The target is the gliding motility lipoprotein GldH from a Flavobacteriales bacterium.

Target sequence: MTNRHVFITALVTLTLFVSSCDQEQFFFEAKVIEQGEWPLDYSPFFSFNTTDTSSYLDFYLDIRNNEKYRYRNIYTFIDMTFPNGRQLKDTIHFPNMATSDGAWTGKGIGGSYDNSILYKSRKKLPLPGDYKIKVTHAMRDTVLVGIEKVGIHIDLHNAK

Starting minibinder sequence: QEEEEEEEEFKRYLEFLKKMYEKSGNPEEGREYIKRMKKLRKLIKENGPDKAYFSSDDDDDFQ

Predicted starting complex, target first:
Amino acid sequence: MTNRHVFITALVTLTLFVSSCDQEQFFFEAKVIEQGEWPLDYSPFFSFNTTDTSSYLDFYLDIRNNEKYRYRNIYTFIDMTFPNGRQLKDTIHFPNMATSDGAWTGKGIGGSYDNSILYKSRKKLPLPGDYKIKVTHAMRDTVLVGIEKVGIHIDLHNAK
Amino acid sequence: QEEEEEEEEFKRYLEFLKKMYEKSGNPEEGREYIKRMKKLRKLIKENGPDKAYFSSDDDDDFQ
Repeated sequence: MTNRHVFITALVTLTLFVSSCDQEQFFFEAKVIEQGEWPLDYSPFFSFNTTDTSSYLDFYLDIRNNEKYRYRNIYTFIDMTFPNGRQLKDTIHFPNMATSDGAWTGKGIGGSYDNSILYKSRKKLPLPGDYKIKVTHAMRDTVLVGIEKVGIHIDLHNAK
Repeated sequence: QEEEEEEEEFKRYLEFLKKMYEKSGNPEEGREYIKRMKKLRKLIKENGPDKAYFSSDDDDDFQ
């Protein structure tokens, strides 16, 4: 038996273990903004249930913009409702959807760009139960053009 | 001056919020959003416009 075959098998096995240990996502959902036109009175709404009150979590706002977006920045309101009905109200300013030269900073090629904005870090959820998150744009537009998706993702906070 | 123009633009933005939420029948929501934007604007003016800023109505107190 050659060491090459054992080594190849071990590498494949290790790769599978590493892939199976990539369990860092706590929650993810995104809503498509119809026609890429986000009305001021439309607030995408996200819900999850959990019993985990001990994990440290990182909260991200996910925004996909396209070439029609006319600003370098974005303001949003993010309201989280806890299982007991209390609310935590966040206001977000992200200044760099584009560079000063107008290049999009989000990830992607071909006209759509994904921005992930960490807005809350190393937080525990205080109660088990149903949580709700609502996102409202806070730009000076009745309809904000050039936003294709709005999402929330929450990851387990890792020290690495 | 540039700072005066920015303050006038911010005031116009607050008036936009007020009018839009009054028209939609939600003036209380509009007042709340104005309060939140004023708080965030203060952070931006104090620390510069080139960073992301996040403002909460309750500092870290999960109830």

None of these binders was made or tested; all structures and binding effects are computed.

What follows from changing binder tyrosine 21 to phenylalanine and tyrosine 53 to arginine? Tyr21, in the first helix, touches target Leu40; Tyr53, in the binder's strand, pairs its backbone with target His93.

Prediction: Binding is computed to be about the same, so the starting design remains the current lead. The binder shifts, with Phe21 touching target Leu40 and Asp41, and Arg53 resting against His93 without the backbone pairing.

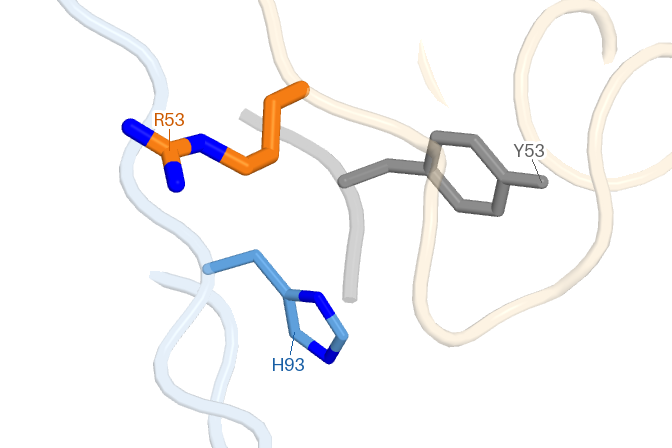
Tyrosine 53 to arginine beside target His93, with the old binder overlaid on the new pose (old side chain gray, new orange, target blue). In every panel, a dashed line is a polar contact in that particular model; only those that persist from model to model count as bonds in the text.

What about serine 24 to methionine? This first-helix serine has no steady contact with the target.

Prediction: The edit is predicted to improve binding and enters the current lead. Met24 lies against target Asp41, suggesting that its length bridges a gap serine cannot.

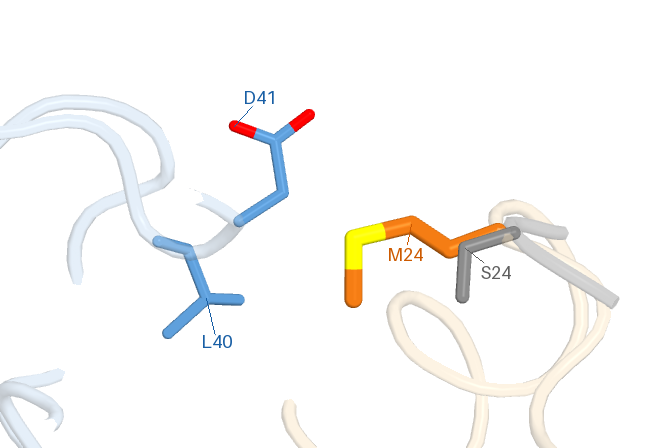
Serine 24 to methionine, with target Leu40 and Asp41.

How does the binder respond to methionine 20 to phenylalanine, leucine 40 to lysine and phenylalanine 62 to tyrosine? Met20 touches target Leu40. The binder's own Leu40, in the second helix, meets target Tyr75, Thr91 and His93, while Phe62, in the tail, nestles among target residues including Phe59, Phe82 and Leu88.

Prediction: The variant is strongly disfavored by the calculation. It cannot be placed reliably on the target. Putting polar groups into packed sites may be costly, but no single edit can be blamed.

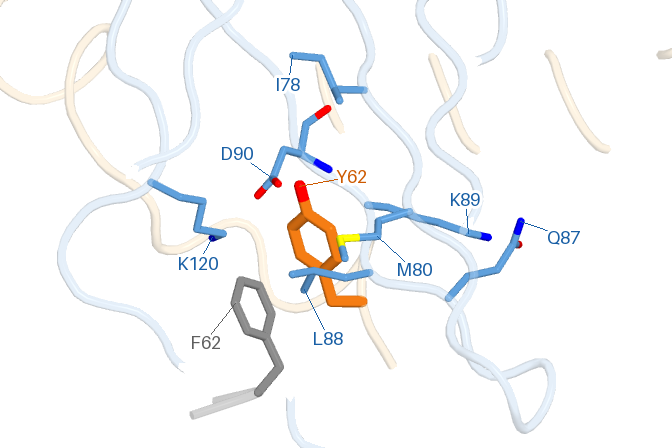
Phenylalanine 62 to tyrosine, overlaid on the earlier pose near target Met80, Leu88 and Lys120.

What does methionine 37 to phenylalanine do? From the second helix, Met37 touches target Tyr75 and Phe77.

Prediction: This variant is predicted to bind far worse. Phe37 keeps Tyr75 but loses Phe77. A flexible chain probably fits against these aromatic residues in a way a rigid ring cannot.

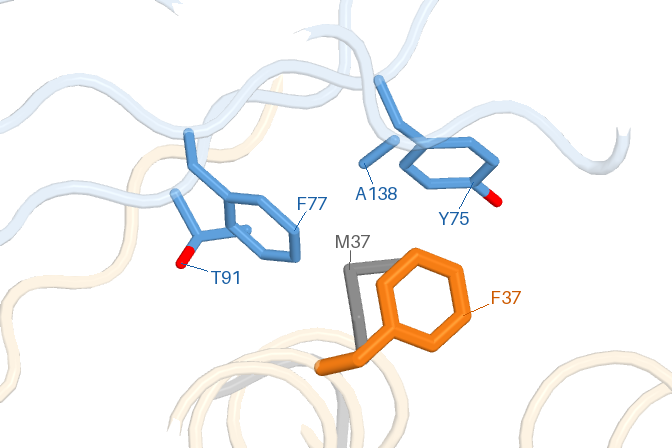
Methionine 37 to phenylalanine, with target Tyr75, Phe77, Thr91 and Ala138.

How does tyrosine 53 to tryptophan fare? Binder Tyr53 holds target His93 through a backbone hydrogen bond.

Prediction: The computed effect is neutral, and the current lead stays. Trp53 keeps that bond, adds another to His93 and lies against target Tyr75, Thr91 and His93. Binder Tyr13 loses target Ala138, however, which may offset the gains.

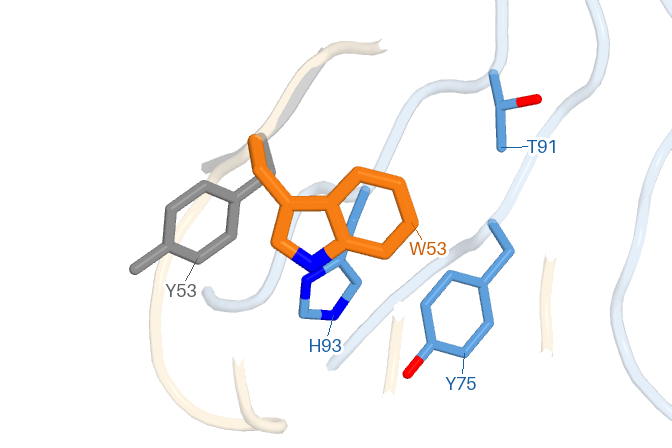
Tyrosine 53 to tryptophan, with target Tyr75, Thr91 and His93.

What comes of changing binder leucine 40 to methionine? The leucine sits against target Tyr75, Thr91 and His93.

Prediction: The edit is computed to be unfavorable. Met40 trades His93 for target Phe77 and Ala138, while binder Tyr13 loses its hold on Ala138. In these surroundings, branched leucine may fit better.

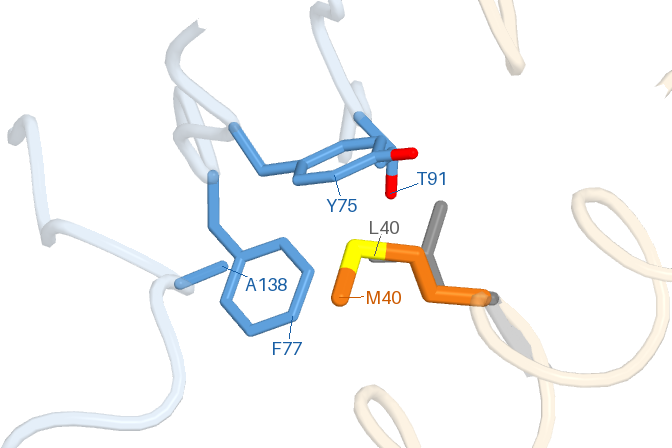
Leucine 40 to methionine, overlaid in the new pose with target Tyr75, Phe77, Thr91 and Ala138.

What if arginine 36 to histidine, tyrosine 53 to asparagine and aspartate 61 to tryptophan come together? Arg36, in the second helix, touches target Phe77 and Lys89, forms a salt bridge with Asp79, and hydrogen-bonds to Asp90 and Thr91. Tyr53 pairs with target His93; the tail's Asp61 has no steady partner.

Prediction: The predicted effect is negative. Trp61 spreads across the target patch around Phe59 and Leu88, but His36 retains only Lys89, and Asn53 leaves His93 for target Ile117 and Leu118. The new packing seems not to repay the losses along the target's strand.

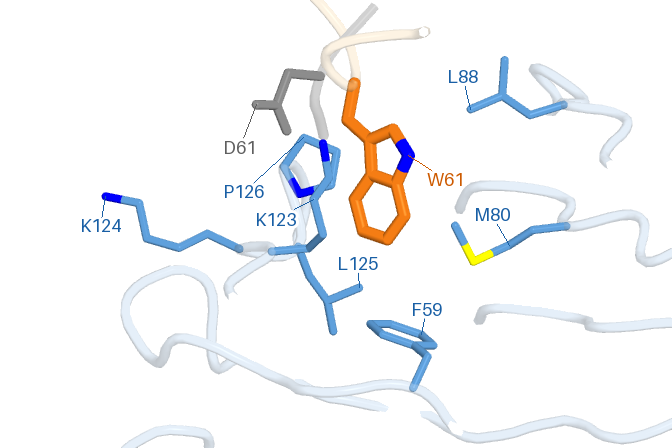
Aspartate 61 to tryptophan, with target Phe59, Met80, Leu88 and Pro126.

How do aspartate 50 to asparagine and serine 55 to valine affect the binder? Asp50, in a loop, only grazes target Pro95 and Asn96; Ser55, in the strand, pairs its backbone with target Thr91.

Prediction: The variant is favored by the calculation and becomes the current lead. Val55 keeps the pairing, Asn50 stays peripheral, and binder Lys51 and Tyr53 gain contacts with target His93. Valine's preference for strands may steady this segment, though removing the loop's charge could also matter.

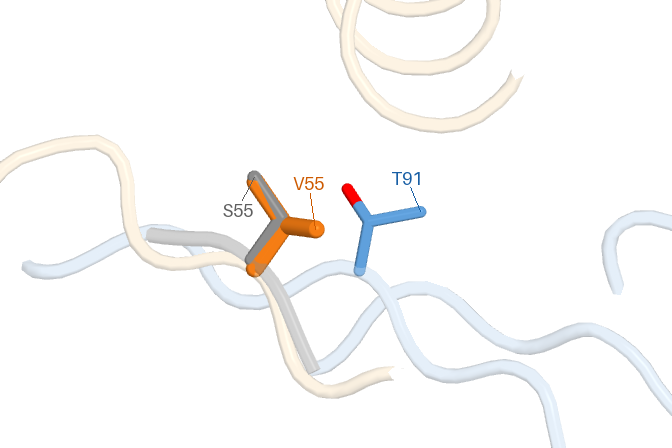
Serine 55 to valine, with target Thr91.

What results from asparagine 50 to tyrosine with aspartate 61 to glutamine? Asn50 brushes target Arg72 and Pro95, and Asp61 makes no lasting contact.

Prediction: Predicted binding is essentially unchanged, and neither edit is kept. Tyr50 remains at the margin and Gln61 reaches target Arg86, apparently adding little.

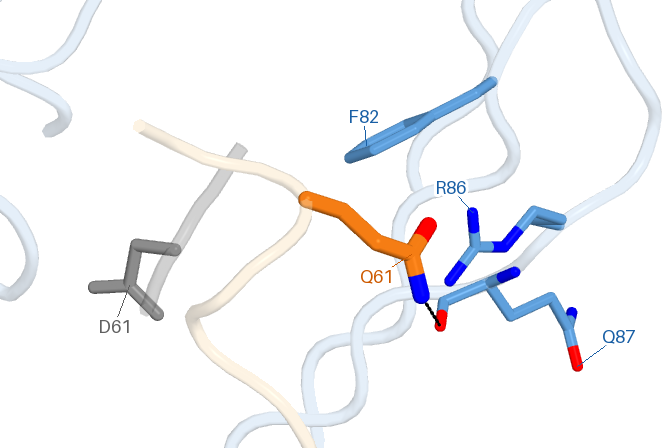
Aspartate 61 to glutamine, overlaid in the new pose with target Phe82, Arg86 and Gln87.

And alanine 52 to glutamine? This loop alanine lies just within reach of target His93 and Pro95.

Prediction: The edit is predicted to impair binding. Gln52 touches target Phe94 and hydrogen-bonds to the Leu118 backbone, but binder Tyr53 and Phe54 lose packing against target His93 and Ile117, respectively. The larger residue may displace its neighbors.

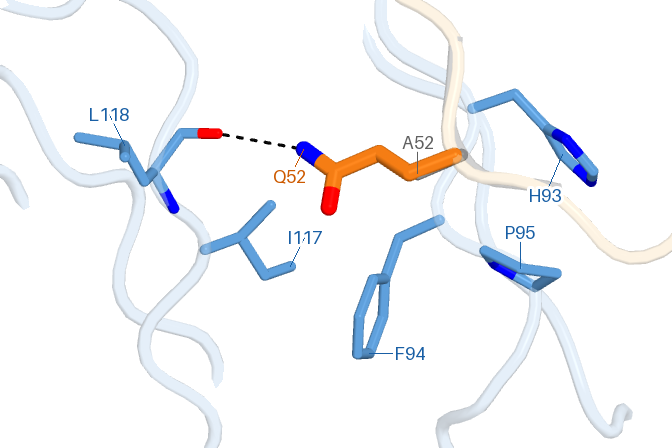
Alanine 52 to glutamine, with target His93, Phe94, Ile117 and Leu118.

What happens in the first helix with phenylalanine 16 to arginine and tyrosine 21 to tryptophan? Both old rings touch target Leu40, and Phe16 also meets target Arg140 and Asp141.

Prediction: The pair is computed to be highly unfavorable. Arg16 offers only a hydrogen bond to the Arg140 backbone, and Trp21 finds no steady partner. Lost nonpolar cover over target Leu40 is a likely cause.

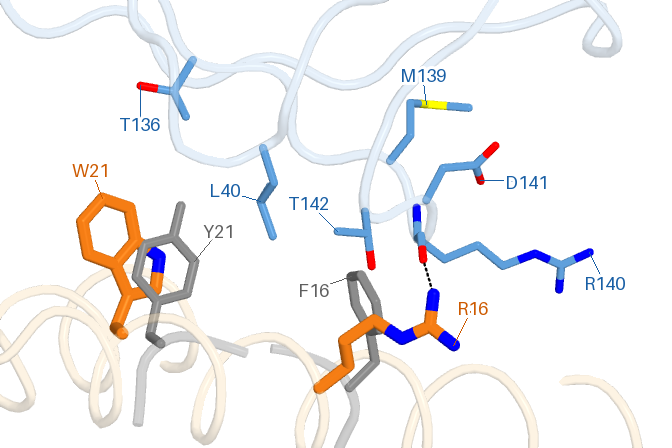
Phenylalanine 16 to arginine and tyrosine 21 to tryptophan, with target Leu40, Arg140 and Asp141.

Where do lysine 51 to tryptophan and valine 55 to glutamine take the design? Lys51, in the loop, bonds through its backbone to target His93, as Val55 does to target Thr91.

Prediction: The variant is predicted to bind worse. Trp51 keeps its bond and adds packing against target Tyr75 and His93, but Gln55 loses Thr91. Loosened strand pairing plausibly outweighs the added surface.

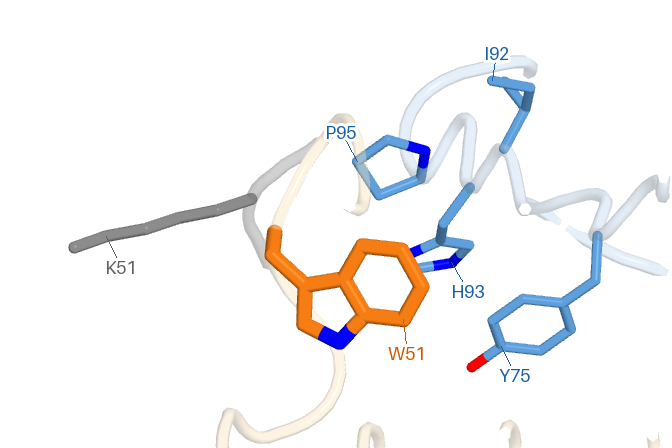
Lysine 51 to tryptophan, with target Tyr75, Ile92, His93 and Pro95.

What is the effect of proline 49 to histidine, tyrosine 53 to threonine and phenylalanine 62 to lysine? The loop's Pro49 skims target His93 and Pro95, Tyr53 pairs with and leans on His93, and Phe62 fills the target patch around Phe59, Met80 and Leu88.

Prediction: The calculation disfavors this combination. The binder shifts, His49 and Thr53 scarcely reach the target, and Lys62 leaves the patch. Lysine probably suits that oily surface poorly, although the lost pairing may contribute too.

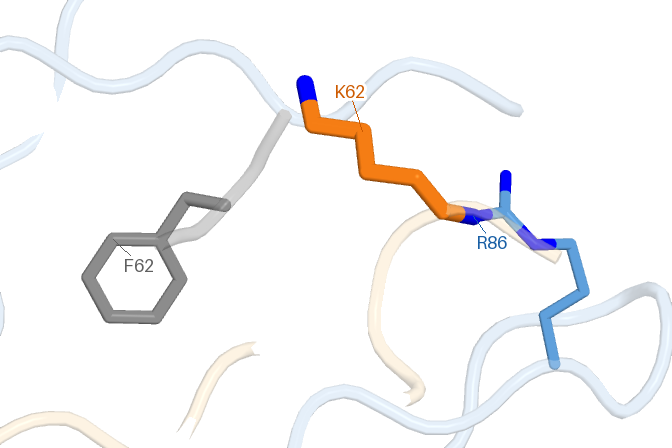
Phenylalanine 62 to lysine, overlaid in the new pose with target Arg86.

How about tyrosine 13 to leucine, tyrosine 53 to threonine and phenylalanine 54 to arginine? Tyr13, in the first helix, touches target Ala138 and Arg140 and bonds to the Ala138 backbone. In the strand, Tyr53 holds target His93, and Phe54 covers target Ile92, Ile117 and Tyr119.

Prediction: The predicted effect is strongly negative. Leu13 keeps only Arg140, and Thr53 loses its pairing. Arg54 stays on Tyr119 and bonds to the target backbone there, but abandons the isoleucines. Weakening helix and strand together may explain the large drop.

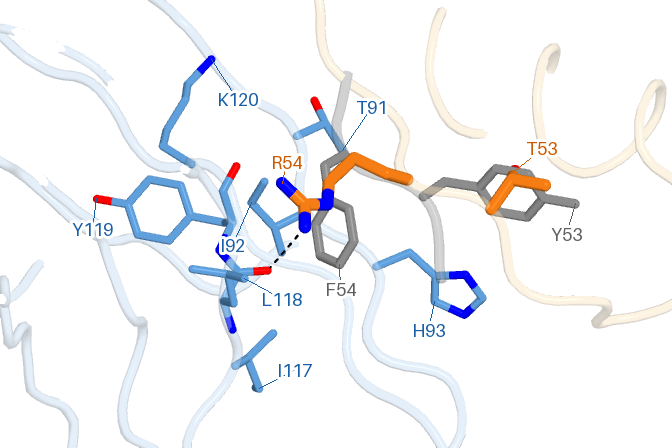
Phenylalanine 54 to arginine and tyrosine 53 to threonine, with target Ile92, His93, Ile117 and Tyr119.

What do arginine 36 to leucine, isoleucine 44 to glutamine and aspartate 57 to leucine bring? Arg36 has its salt bridge to target Asp79, hydrogen bonds to Asp90 and Thr91, and packing against Phe77 and Lys89. Ile44, on the same helix, touches target Tyr75; Asp57, just past the strand, pairs with target Lys89.

Prediction: The variant is predicted to bind better and takes over as the current lead. Leu36 lies against target Phe77, Lys89, Asp90 and Thr91, Gln44 hydrogen-bonds to Tyr75, and Leu57 preserves the pairing. Binder Tyr33 now bonds to Asp79, and binder Glu29 forms a salt bridge with Lys89. These contacts may replace arginine's network, though the edits' shares cannot be separated.

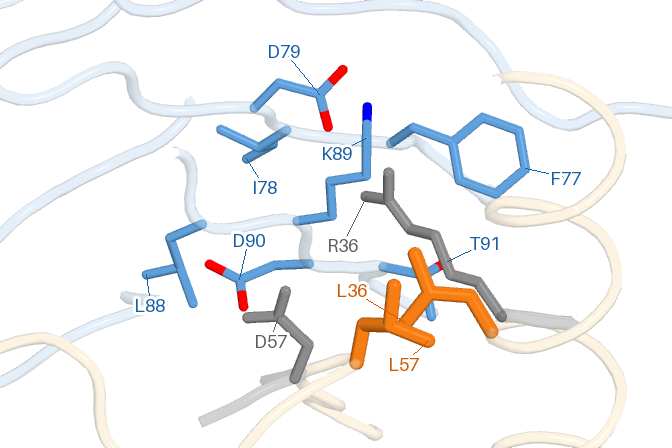
Arginine 36 to leucine and aspartate 57 to leucine, with target Phe77, Asp79, Lys89 and Thr91.

What follows from phenylalanine 16 to tryptophan, leucine 40 to methionine and phenylalanine 54 to valine? Phe16 touches target Leu40, Arg140 and Asp141; binder Leu40 meets target Tyr75, Thr91 and His93; Phe54 covers target Ile92 and Tyr119.

Prediction: The calculation finds little difference, so the current lead stands. Trp16 and Val54 keep the same partners, while Met40 exchanges Tyr75 for Ile92. Staying nonpolar may suffice here, or opposing effects may cancel.

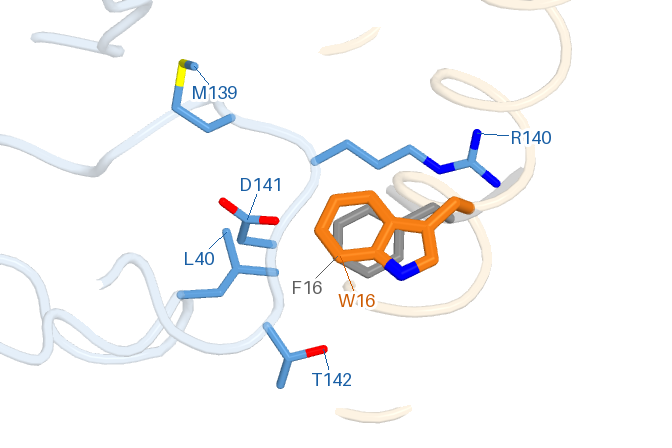
Phenylalanine 16 to tryptophan, with target Leu40, Arg140 and Asp141.

The best design overall carries Met24, Leu36, Gln44, Asn50, Val55 and Leu57. It has a confidently modelled interface and is predicted to bind far better than the start.

Final sequence: QEEEEEEEEFKRYLEFLKKMYEKMGNPEEGREYIKLMKKLRKLQKENGPNKAYFVSLDDDDFQ

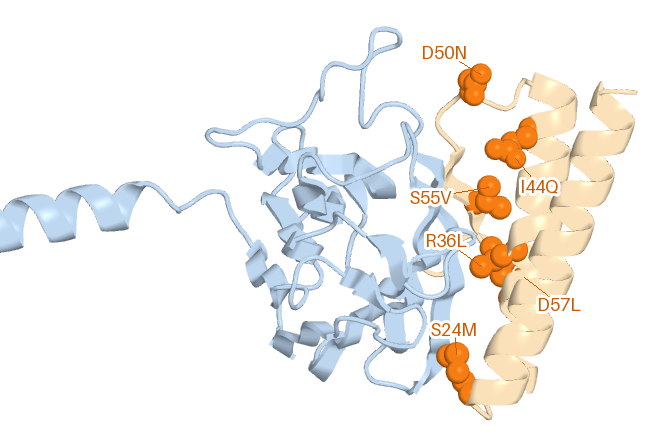
The final complex, with the target pale blue, the binder pale orange and side chains that differ from the start as orange spheres.

Against GldH, the predictions favor backbone pairing from binder positions 53, 55 and 57 to target His93, Thr91 and Lys89, with an aromatic residue at 53, a nonpolar one at 54 and valine at 55. In the first helix, they favor Tyr13 against target Ala138, an aromatic residue at 16 over target Leu40, and Met24 reaching target Asp41. In the second, they favor Leu36, flexible Met37 and Leu40 across the target's Tyr75, Phe77 and Thr91 surface, flanked by hydrogen bonds from binder Tyr33 and Gln44. The tail's Phe62 fills the hydrophobic patch around target Phe59 and Leu88.

The predictions disfavor phenylalanine at binder position 37, glutamine at 52, and combinations that put charges at 16, 40, 54 or 62. Extra contacts tend to bring no predicted gain when they cost existing packing or backbone bonds.